Student: The nanobody lies over a face of the target built mostly from helices, with a few strand residues and a loop residue at its edge. The target is the quinol monooxygenase YgiN from Pseudonocardia endophytica. These are the starting sequences, numbered straight along each chain.

Target: MVARYRTAPADADDVARLLVDYAPQVRDEPGCVSFVAARSPDDPASFVLLEHYRDQSAFDQHVNSEHYAAVARDKIRPLLTERAVEFYDTVE
Starting nanobody: QVQLVESGGGLVQAGGSLRLSCAASGSVSSIYDNGWYRQAPGKERELVAAINVGNGSTYYADSVKGRFTISRDNAKNTVYLQMNSLKPEDTAVYYCAAESKRYGRDYWGQGTQVTVSS

Computed backbone of the complex, before any changes:
């Protein structure tokens, strides 16, 4: 899964801090293979999230988790001006 | 594919109430989150309320807490926004949104106008 975020410039540092807090909680999920949040060096209000879950059930557990609601939905999403998510299957 | 259709908008006096509905059709089993957004003229679209399909947890913007209630009828795949104690500042086009775990994108309705007169 690839997620792309954009914020207002004034909110960009807050979103970065929220992602730092959020990422370890996602990585602690039994079904999370990897989670990387990166910020564009040329556009500090632009972020990409590279998320890999073992299967659909693992993704369901992720979106139903307390930390998804408390951080991703309740704190990060209200600060986003743009949000796009695309799903991929790994080639391996 | 998911299709969303909003209804229930209209003109109401300040202090009044409206109930918005958003009916989903298509690949509805893939929806994991629903939201209501609003956009007033000349302003950015803002998230007003959200509900998680799996666990029922809710989010409200500070500007609507205590006045608006989001709910979902899972059997009908319909999301509601009960808007009480309406203020002129609540005047906007209200959009229903859904997030899908199968298609990895947000789906949006066409919007419904809510106008609150003083």
């Amino acid at each position: 899964m690839v997620a792309r975020y954009r914020t207002a410039p004034a909110d960009a540092d807050d979103v970065a801090r929220l992602l730092v807090d959020y990422a370890p909680q996602v990585r602690d999920e039994p079904g999370c293979v990897s989670f990387v949040a990166a910020r564009s060096p040329d556009d500090p209000a632009s972020f990409v999230l590279l998320e890999h879950y073992r299967d659909q059930s693992a993704f369901d557990q992720h979106v139903n988790s307390e930390h998804y609601a408390a951080v991703a939905r309740d704190k990060i999403r209200p600060l986003l001006t743009e949000r796009a998510v695309e799903f991929y299957d790994t080639v391996e | 594919q998911v299709q969303l259709v909003e209804s229930g908008g209209g003109l109401v006096q300040a202090g009044g109430s409206l109930r918005l509905s958003c009916a989903a059709s298509g690949s509805v089993s893939s929806i994991y989150d629903n939201g209501w957004y609003r956009q007033a003229p000349g302003k950015e679209r803002e998230l007003v309320a959200a509900i998680n399909v799996g666990n029922g947890s809710t989010y409200y913007a500070d500007s609507v807490k205590g006045r608006f209630t989001i709910s979902r009828d899972n059997a009908k795949n319909t999301v509601y926004l009960q808007m009480n104690s309406l203020k002129p500042e609540d005047t906007a086009v209200y959009y229903c949104a859904a997030e899908s775990k199968r298609y990895g994108r947000d789906y949006w309705g066409q919007g419904t106008q809510v106008t609150v007169s003083s």

What holds the two together at the outset?

Tutor: Mostly charge and packing. Binder Asp33 pairs with target Arg77, Glu99 with target Arg77 and Arg83, Asp106 with target Arg83, and Lys101 with target Asp60. Tyr32 lies against target Phe59 and Val63, Tyr59 against target Asp74 and Pro78, and Ser57 hydrogen-bonds to target Arg73. Structures and outcomes here are all computed; nothing has been measured, so real binding remains unknown.

Student: Ser57, in CDR2, faces target Arg73. What does Ser57 to Glu do?

Tutor: Computed binding goes down sharply, and the parent stays. Serine's backbone and side chain both hydrogen-bond to target Arg73; with glutamate the model finds no dependable placement. Opposite charge alone evidently doesn't rescue it. Perhaps the longer side chain doesn't fit where a small hydroxyl did.

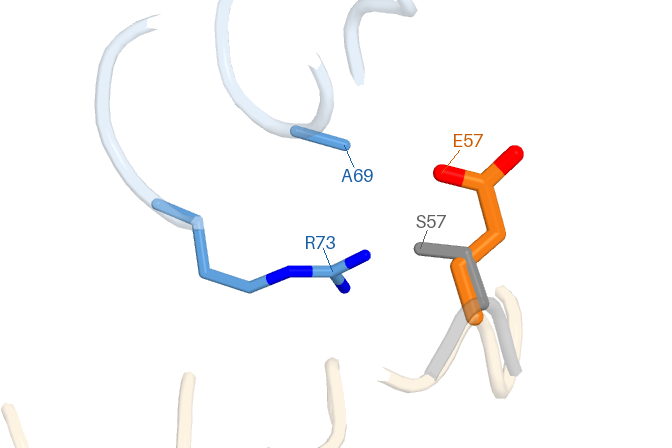
Close-up of Ser57 to Glu, with the old side chain in gray, the new one in orange, and target Ala69 and Arg73 in blue. In every panel, a dashed line is a polar contact in that particular model; the text follows the consensus of the predictions, so the two can differ.

Student: Next is Tyr32 to Phe in CDR1, which removes only a hydroxyl.

Tutor: The prediction barely moves, so the parent is kept. Tyrosine packs against target Phe59 and Val63, and phenylalanine does the same. The ring probably does the work here, since the hydroxyl has no listed contact with the target.

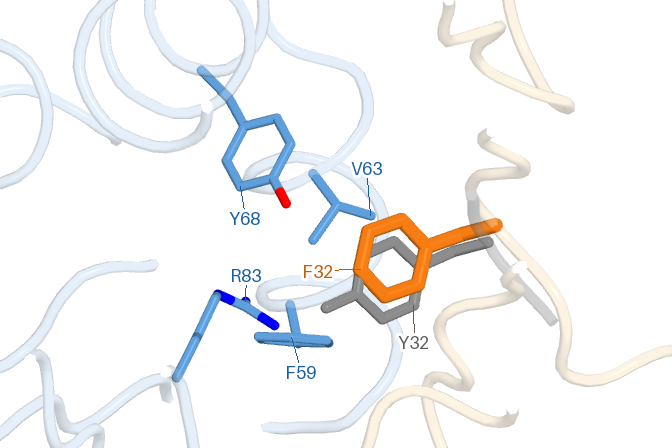
Close-up of Tyr32 to Phe, with target Phe59, Val63, Tyr68 and Arg83.

Student: In CDR3, Lys101 pairs with target Asp60. What about Lys101 to Ser?

Tutor: Predicted binding is about level, and the parent stands. Lysine's salt bridge to target Asp60 goes, but serine's side chain hydrogen-bonds to target Gln56 and still touches target Phe59. The new polar contact may offset the lost charge pair.

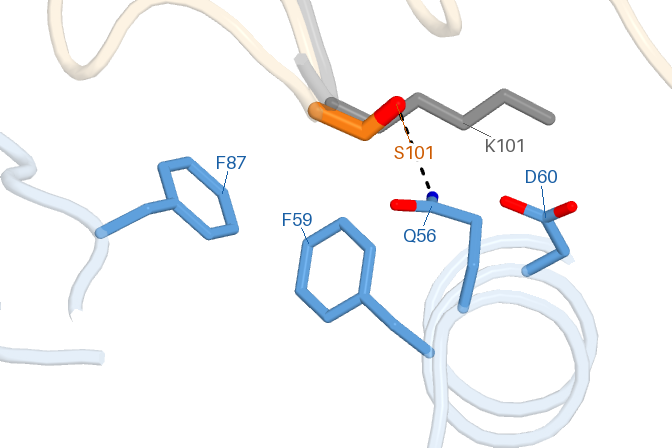
Close-up of Lys101 to Ser, with target Gln56, Phe59, Asp60 and Phe87.

Student: Back at position 57, how does Ser57 to Ala compare?

Tutor: It falls far behind in the prediction, and the parent remains. Alanine is small, yet the model again loses a trustworthy arrangement. Size therefore can't be the whole story at this position: alanine and glutamate both lack serine's hydroxyl, which likely matters beside target Arg73.

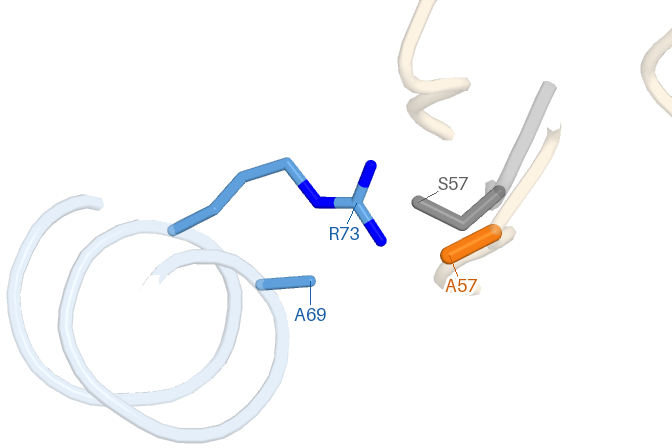
Close-up of Ser57 to Ala, with target Ala69 and Arg73.

Student: Asp33 to Glu keeps the charge in CDR1 but lengthens the side chain.

Tutor: The modelled interface scarcely changes, so the parent carries on. Aspartate and glutamate each form a salt bridge with target Arg77. Keeping the negative charge seems to be enough to absorb the extra length.

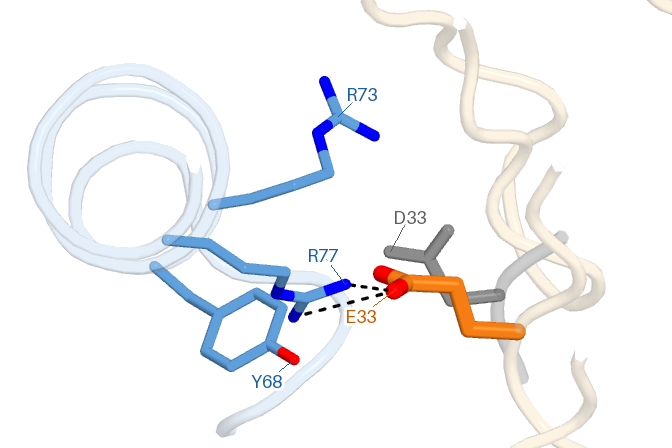
Close-up of Asp33 to Glu, with target Tyr68, Arg73 and Arg77.

Student: Glu99, in CDR3, bridges two target arginines. What happens with Glu99 to Leu?

Tutor: Predicted binding is much stronger, and this design becomes the new parent. The salt bridges from position 99 to target Arg77 and Arg83 disappear; leucine packs on Arg83 instead, and binder Tyr32 gains a hydrogen bond to that same arginine. The contact list alone wouldn't foretell so large a gain. One possible reason is that a charged side chain pays a price for giving up water, which leucine avoids.

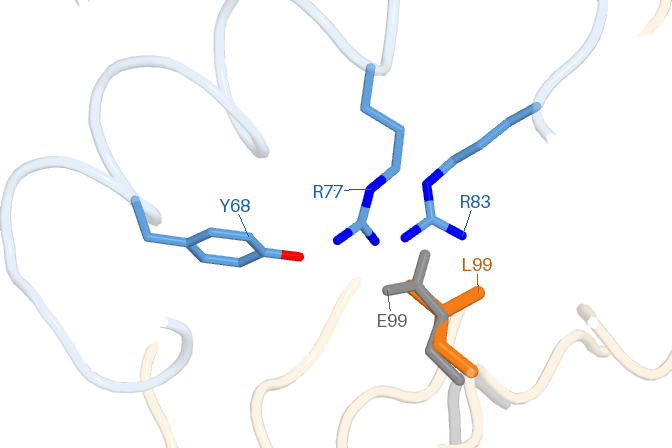
Close-up of Glu99 to Leu, with target Tyr68, Arg77 and Arg83.

Student: Now four replacements together on that parent: Tyr32 to Phe, Gly54 to Lys, Asn55 to Ile and Lys101 to Ser.

Tutor: The modelled interface improves, and the combination becomes the parent. Phe32 packs on target Val63 and Tyr68, giving up the tyrosine's hydrogen bond to Arg83. Lys54 rests against target Asn64, which glycine only grazed, while Ile55 packs there in place of asparagine's hydrogen bond to the Asn64 backbone. Ser101 trades a salt bridge with target Asp60 for a hydrogen bond to it, adds a backbone hydrogen bond to Gln56, and keeps Phe59. Added packing in CDR2 may help, but the gain can't be assigned to any one replacement.

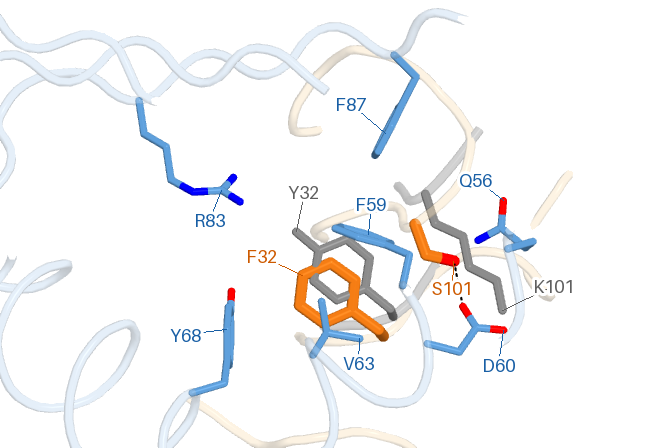
Close-up of Lys101 to Ser and Tyr32 to Phe, with target Gln56, Phe59, Asp60, Val63, Tyr68, Arg83 and Phe87.

Student: Another group: Phe32 to Ile, Ile55 to Leu, Ser101 to Asn and Tyr103 to Gly.

Tutor: Computed binding drops a long way, so the parent holds. Ile32 keeps target Val63 but loses Tyr68. Asn101 still touches target Phe59 but drops the hydrogen bonds to Gln56 and Asp60. Leu55 packs on Asn64 as before, and position 103 has only slight contacts either way. The lost ring and hydrogen bonds are plausible causes, though the group hides their shares.

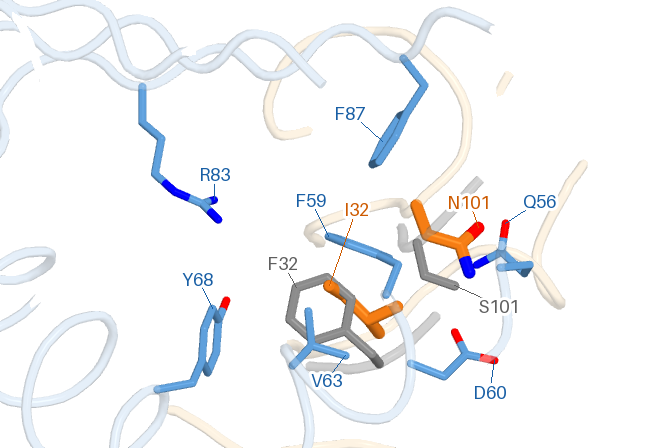
Close-up of Ser101 to Asn and Phe32 to Ile, with target Gln56, Phe59, Asp60, Val63, Tyr68, Arg83 and Phe87.

Student: And Phe32 to Trp, Lys54 to Thr, Tyr59 to Arg and Ser100 to Met?

Tutor: This design comes out far behind in the prediction, leaving the parent in place. No reliable pose emerges, so there are no new contacts to read. In the parent, Phe32 and Lys54 both pack on the target, Ser100 merely brushes Phe87, and Tyr59 covers target Arg73, Asp74 and Pro78. Arginine at 59 sets a positive charge near target Arg73, one possible problem among four changes.

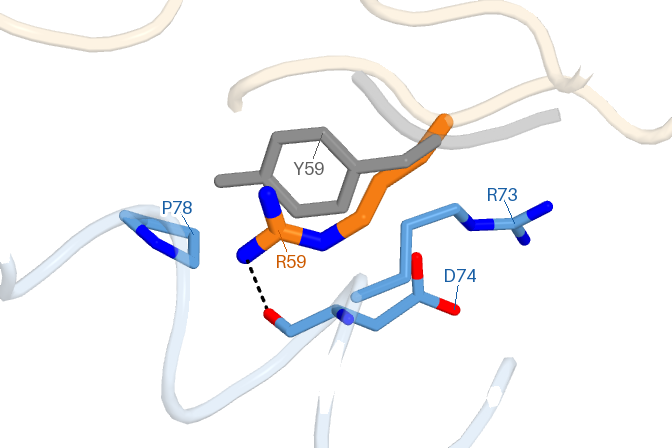
Close-up of Tyr59 to Arg, with target Arg73, Asp74 and Pro78.

Student: Try Ser57 to Thr, Ser100 to Ile, Tyr103 to Thr and Asp106 to Ser.

Tutor: Predicted binding is weaker, and the parent stays. Thr57 keeps its hydroxyl and both kinds of hydrogen bond to target Arg73. Ile100 has no steady target contact, and Thr103 only skims Val85 and Phe87. The clearest loss is at 106, where aspartate's salt bridge with target Arg83 shrinks to a faint touch from serine. That missing charge is a likely contributor, not an isolated cause.

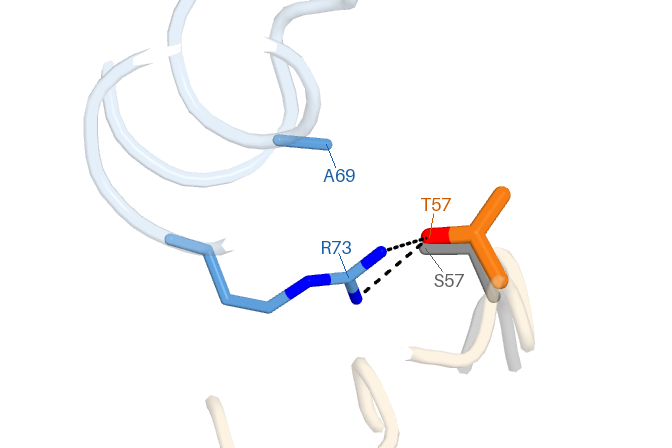
Close-up of Ser57 to Thr, with target Ala69 and Arg73.

Student: What of Asp33 to Ser, Thr58 to Trp, Arg102 to Gln and Tyr103 to Ile?

Tutor: The modelled interface deteriorates badly; the parent is unchanged. The binding arrangement can't be pinned down. Asp33 had paired with target Arg77, and Thr58 had offered a backbone hydrogen bond to Arg73, while 102 and 103 made only light contacts. Losing the negative charge at 33 or adding bulk at 58 could be to blame, but this group can't separate them.

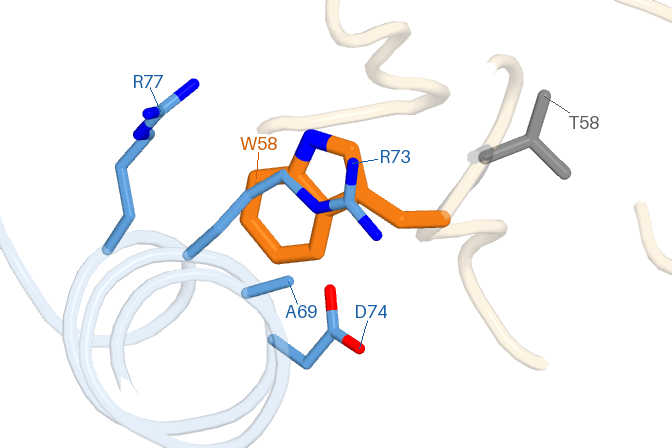
Close-up of Thr58 to Trp, laid onto the earlier design's pose, with target Ala69, Arg73, Asp74 and Arg77.

Student: Then Ile51 to Leu, Tyr59 to Asn, Ser101 to Thr and Arg105 to Ile.

Tutor: Computed binding is much lower, and the parent is retained. The model gives no firm placement. Ile51 and Arg105 had touched the target only lightly, whereas Tyr59 packed on Arg73, Asp74 and Pro78, and Ser101 hydrogen-bonded to Gln56 and Asp60. Asparagine lacks tyrosine's broad ring, which may matter, but the blame remains shared.

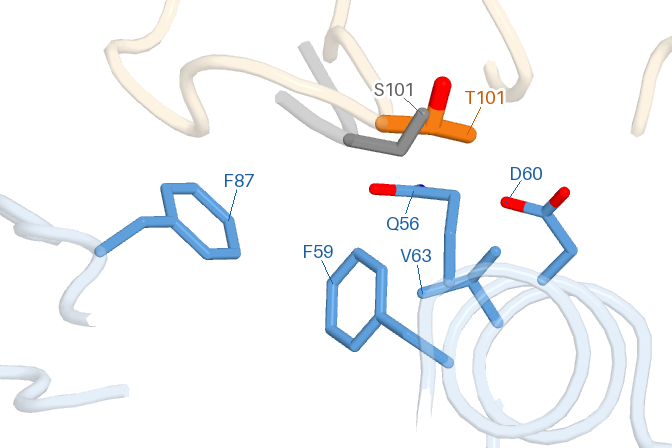
Close-up of Ser101 to Thr, with target Gln56, Phe59, Asp60, Val63 and Phe87.

Student: Next come Phe32 to Met, Lys54 to His, Tyr59 to Leu and Gly104 to Leu.

Tutor: It ranks far below the parent in the prediction, so nothing carries forward. Again the pose is unreliable. Positions 32 and 59 both lose aromatic rings that had packed on the target; Lys54 had packed on Asn64, and Gly104 had only marginal contacts. Greasy replacements may not stand in for those rings, though no single change is isolated.

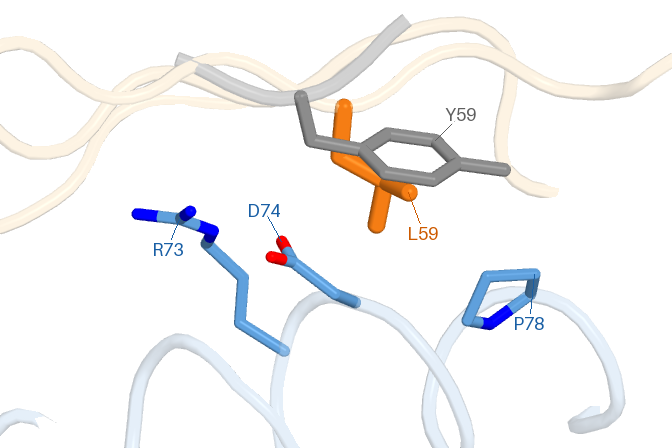
Close-up of Tyr59 to Leu, with target Arg73, Asp74 and Pro78.

Student: Phe32 to Leu, alone, tests that ring directly.

Tutor: Predicted binding is far weaker, and the parent stays. Leu32 packs on target Phe59, Asp60 and Val63 but no longer on Tyr68. Leu99 shifts from target Arg83 to Val63, and Gly104 gains a backbone hydrogen bond with Glu86. More neighbours don't compensate, which suggests that the aromatic ring itself matters.

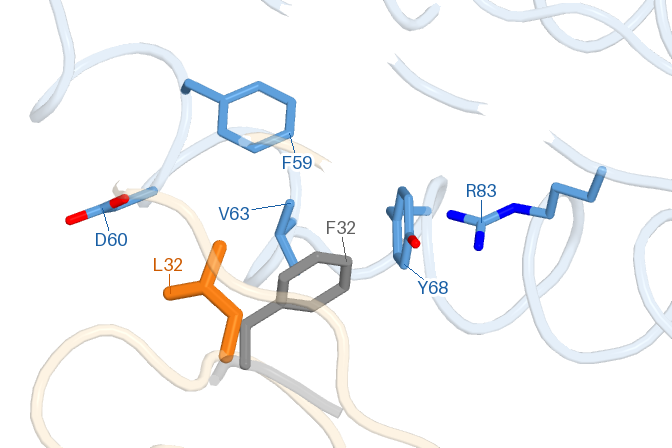
Close-up of Phe32 to Leu, with target Phe59, Asp60, Val63, Tyr68 and Arg83.

Student: How about Arg102 to Val in CDR3?

Tutor: The prediction is essentially unchanged, and the parent is kept. Arginine and valine both make just slight contact with target Gln56 and Phe87, so the charge at 102 probably contributes little.

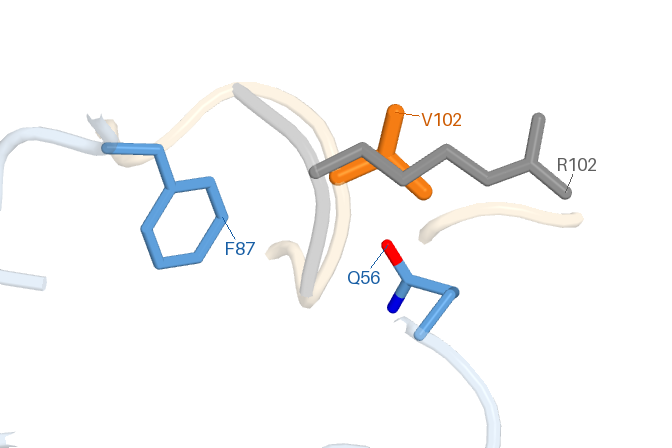
Close-up of Arg102 to Val, with target Gln56 and Phe87.

Student: And Asp33 to Leu, on its own?

Tutor: The modelled interface becomes much worse, so the parent remains. Aspartate's salt bridge with target Arg77 has no replacement, and the pose is no longer dependable. Leucine can't supply the negative charge that glutamate preserved.

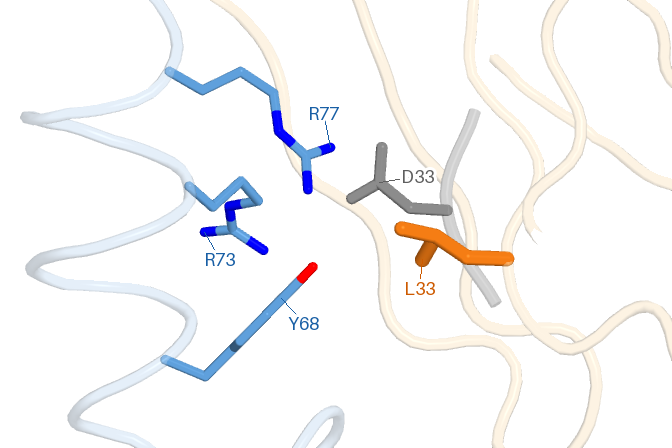
Close-up of Asp33 to Leu, with target Tyr68, Arg73 and Arg77.

Student: What does Ser101 to Trp do?

Tutor: It comes out behind in the prediction, and the parent stands. Tryptophan packs on target Gln56 and Phe59, but serine's hydrogen bonds to Gln56 and Asp60 are gone. Extra ring surface apparently doesn't repay the lost polar contacts.

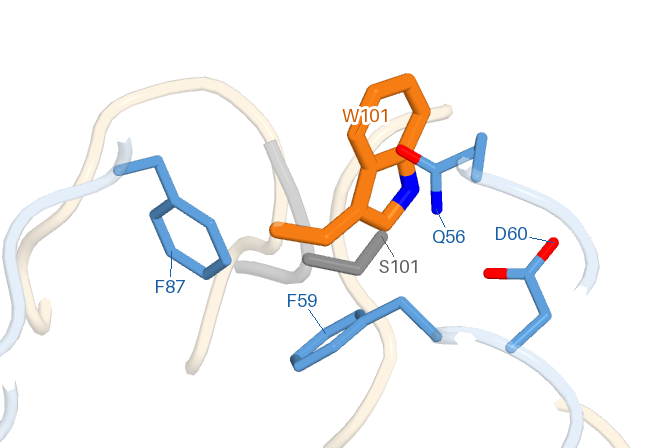
Close-up of Ser101 to Trp, with target Gln56, Phe59, Asp60 and Phe87.

Student: Which design finishes ahead?

Tutor: The one combining Glu99 to Leu with Tyr32 to Phe, Gly54 to Lys, Asn55 to Ile and Lys101 to Ser. Its predicted binding is far stronger than the starting design's, with a confidently modelled interface.

Final nanobody: QVQLVESGGGLVQAGGSLRLSCAASGSVSSIFDNGWYRQAPGKERELVAAINVKIGSTYYADSVKGRFTISRDNAKNTVYLQMNSLKPEDTAVYYCAALSSRYGRDYWGQGTQVTVSS

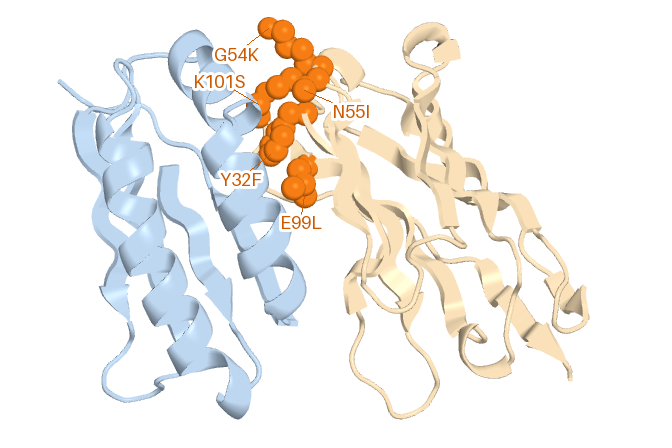
The whole final complex, with the target in pale blue, the binder in pale orange, and the side chains that differ from the start as orange spheres.

Student: So what does this target want from a binder?

Tutor: The predictions favor a negative charge at 33 for target Arg77: aspartate and glutamate serve equally, while leucine fails. At 32 they favor a phenylalanine or tyrosine ring; leucine alone is much worse, and tryptophan appeared only in a failing group. Position 57 wants a small side chain with a hydroxyl near target Arg73, so avoid alanine and glutamate; threonine keeps the contacts, but its own effect is unknown.

At 99, leucine is strongly preferred to glutamate, despite the arginines nearby. At 101, serine suits the polar surroundings of target Gln56 and Asp60, and tryptophan is best avoided; lysine matched serine in the starting design.

Other advice is less certain. Keeping Tyr59 over target Arg73, Asp74 and Pro78, and Asp106 opposite Arg83, looks prudent, but both were changed only within groups. Lys54 and Ile55 pack on target Asn64 and arrived with a gain they share with other replacements. Position 102 tolerates valine, so it offers more freedom. The broader lesson is to match charge where a salt bridge matters, keep rings where they pack, and not assume that every charge pair or added bulk helps.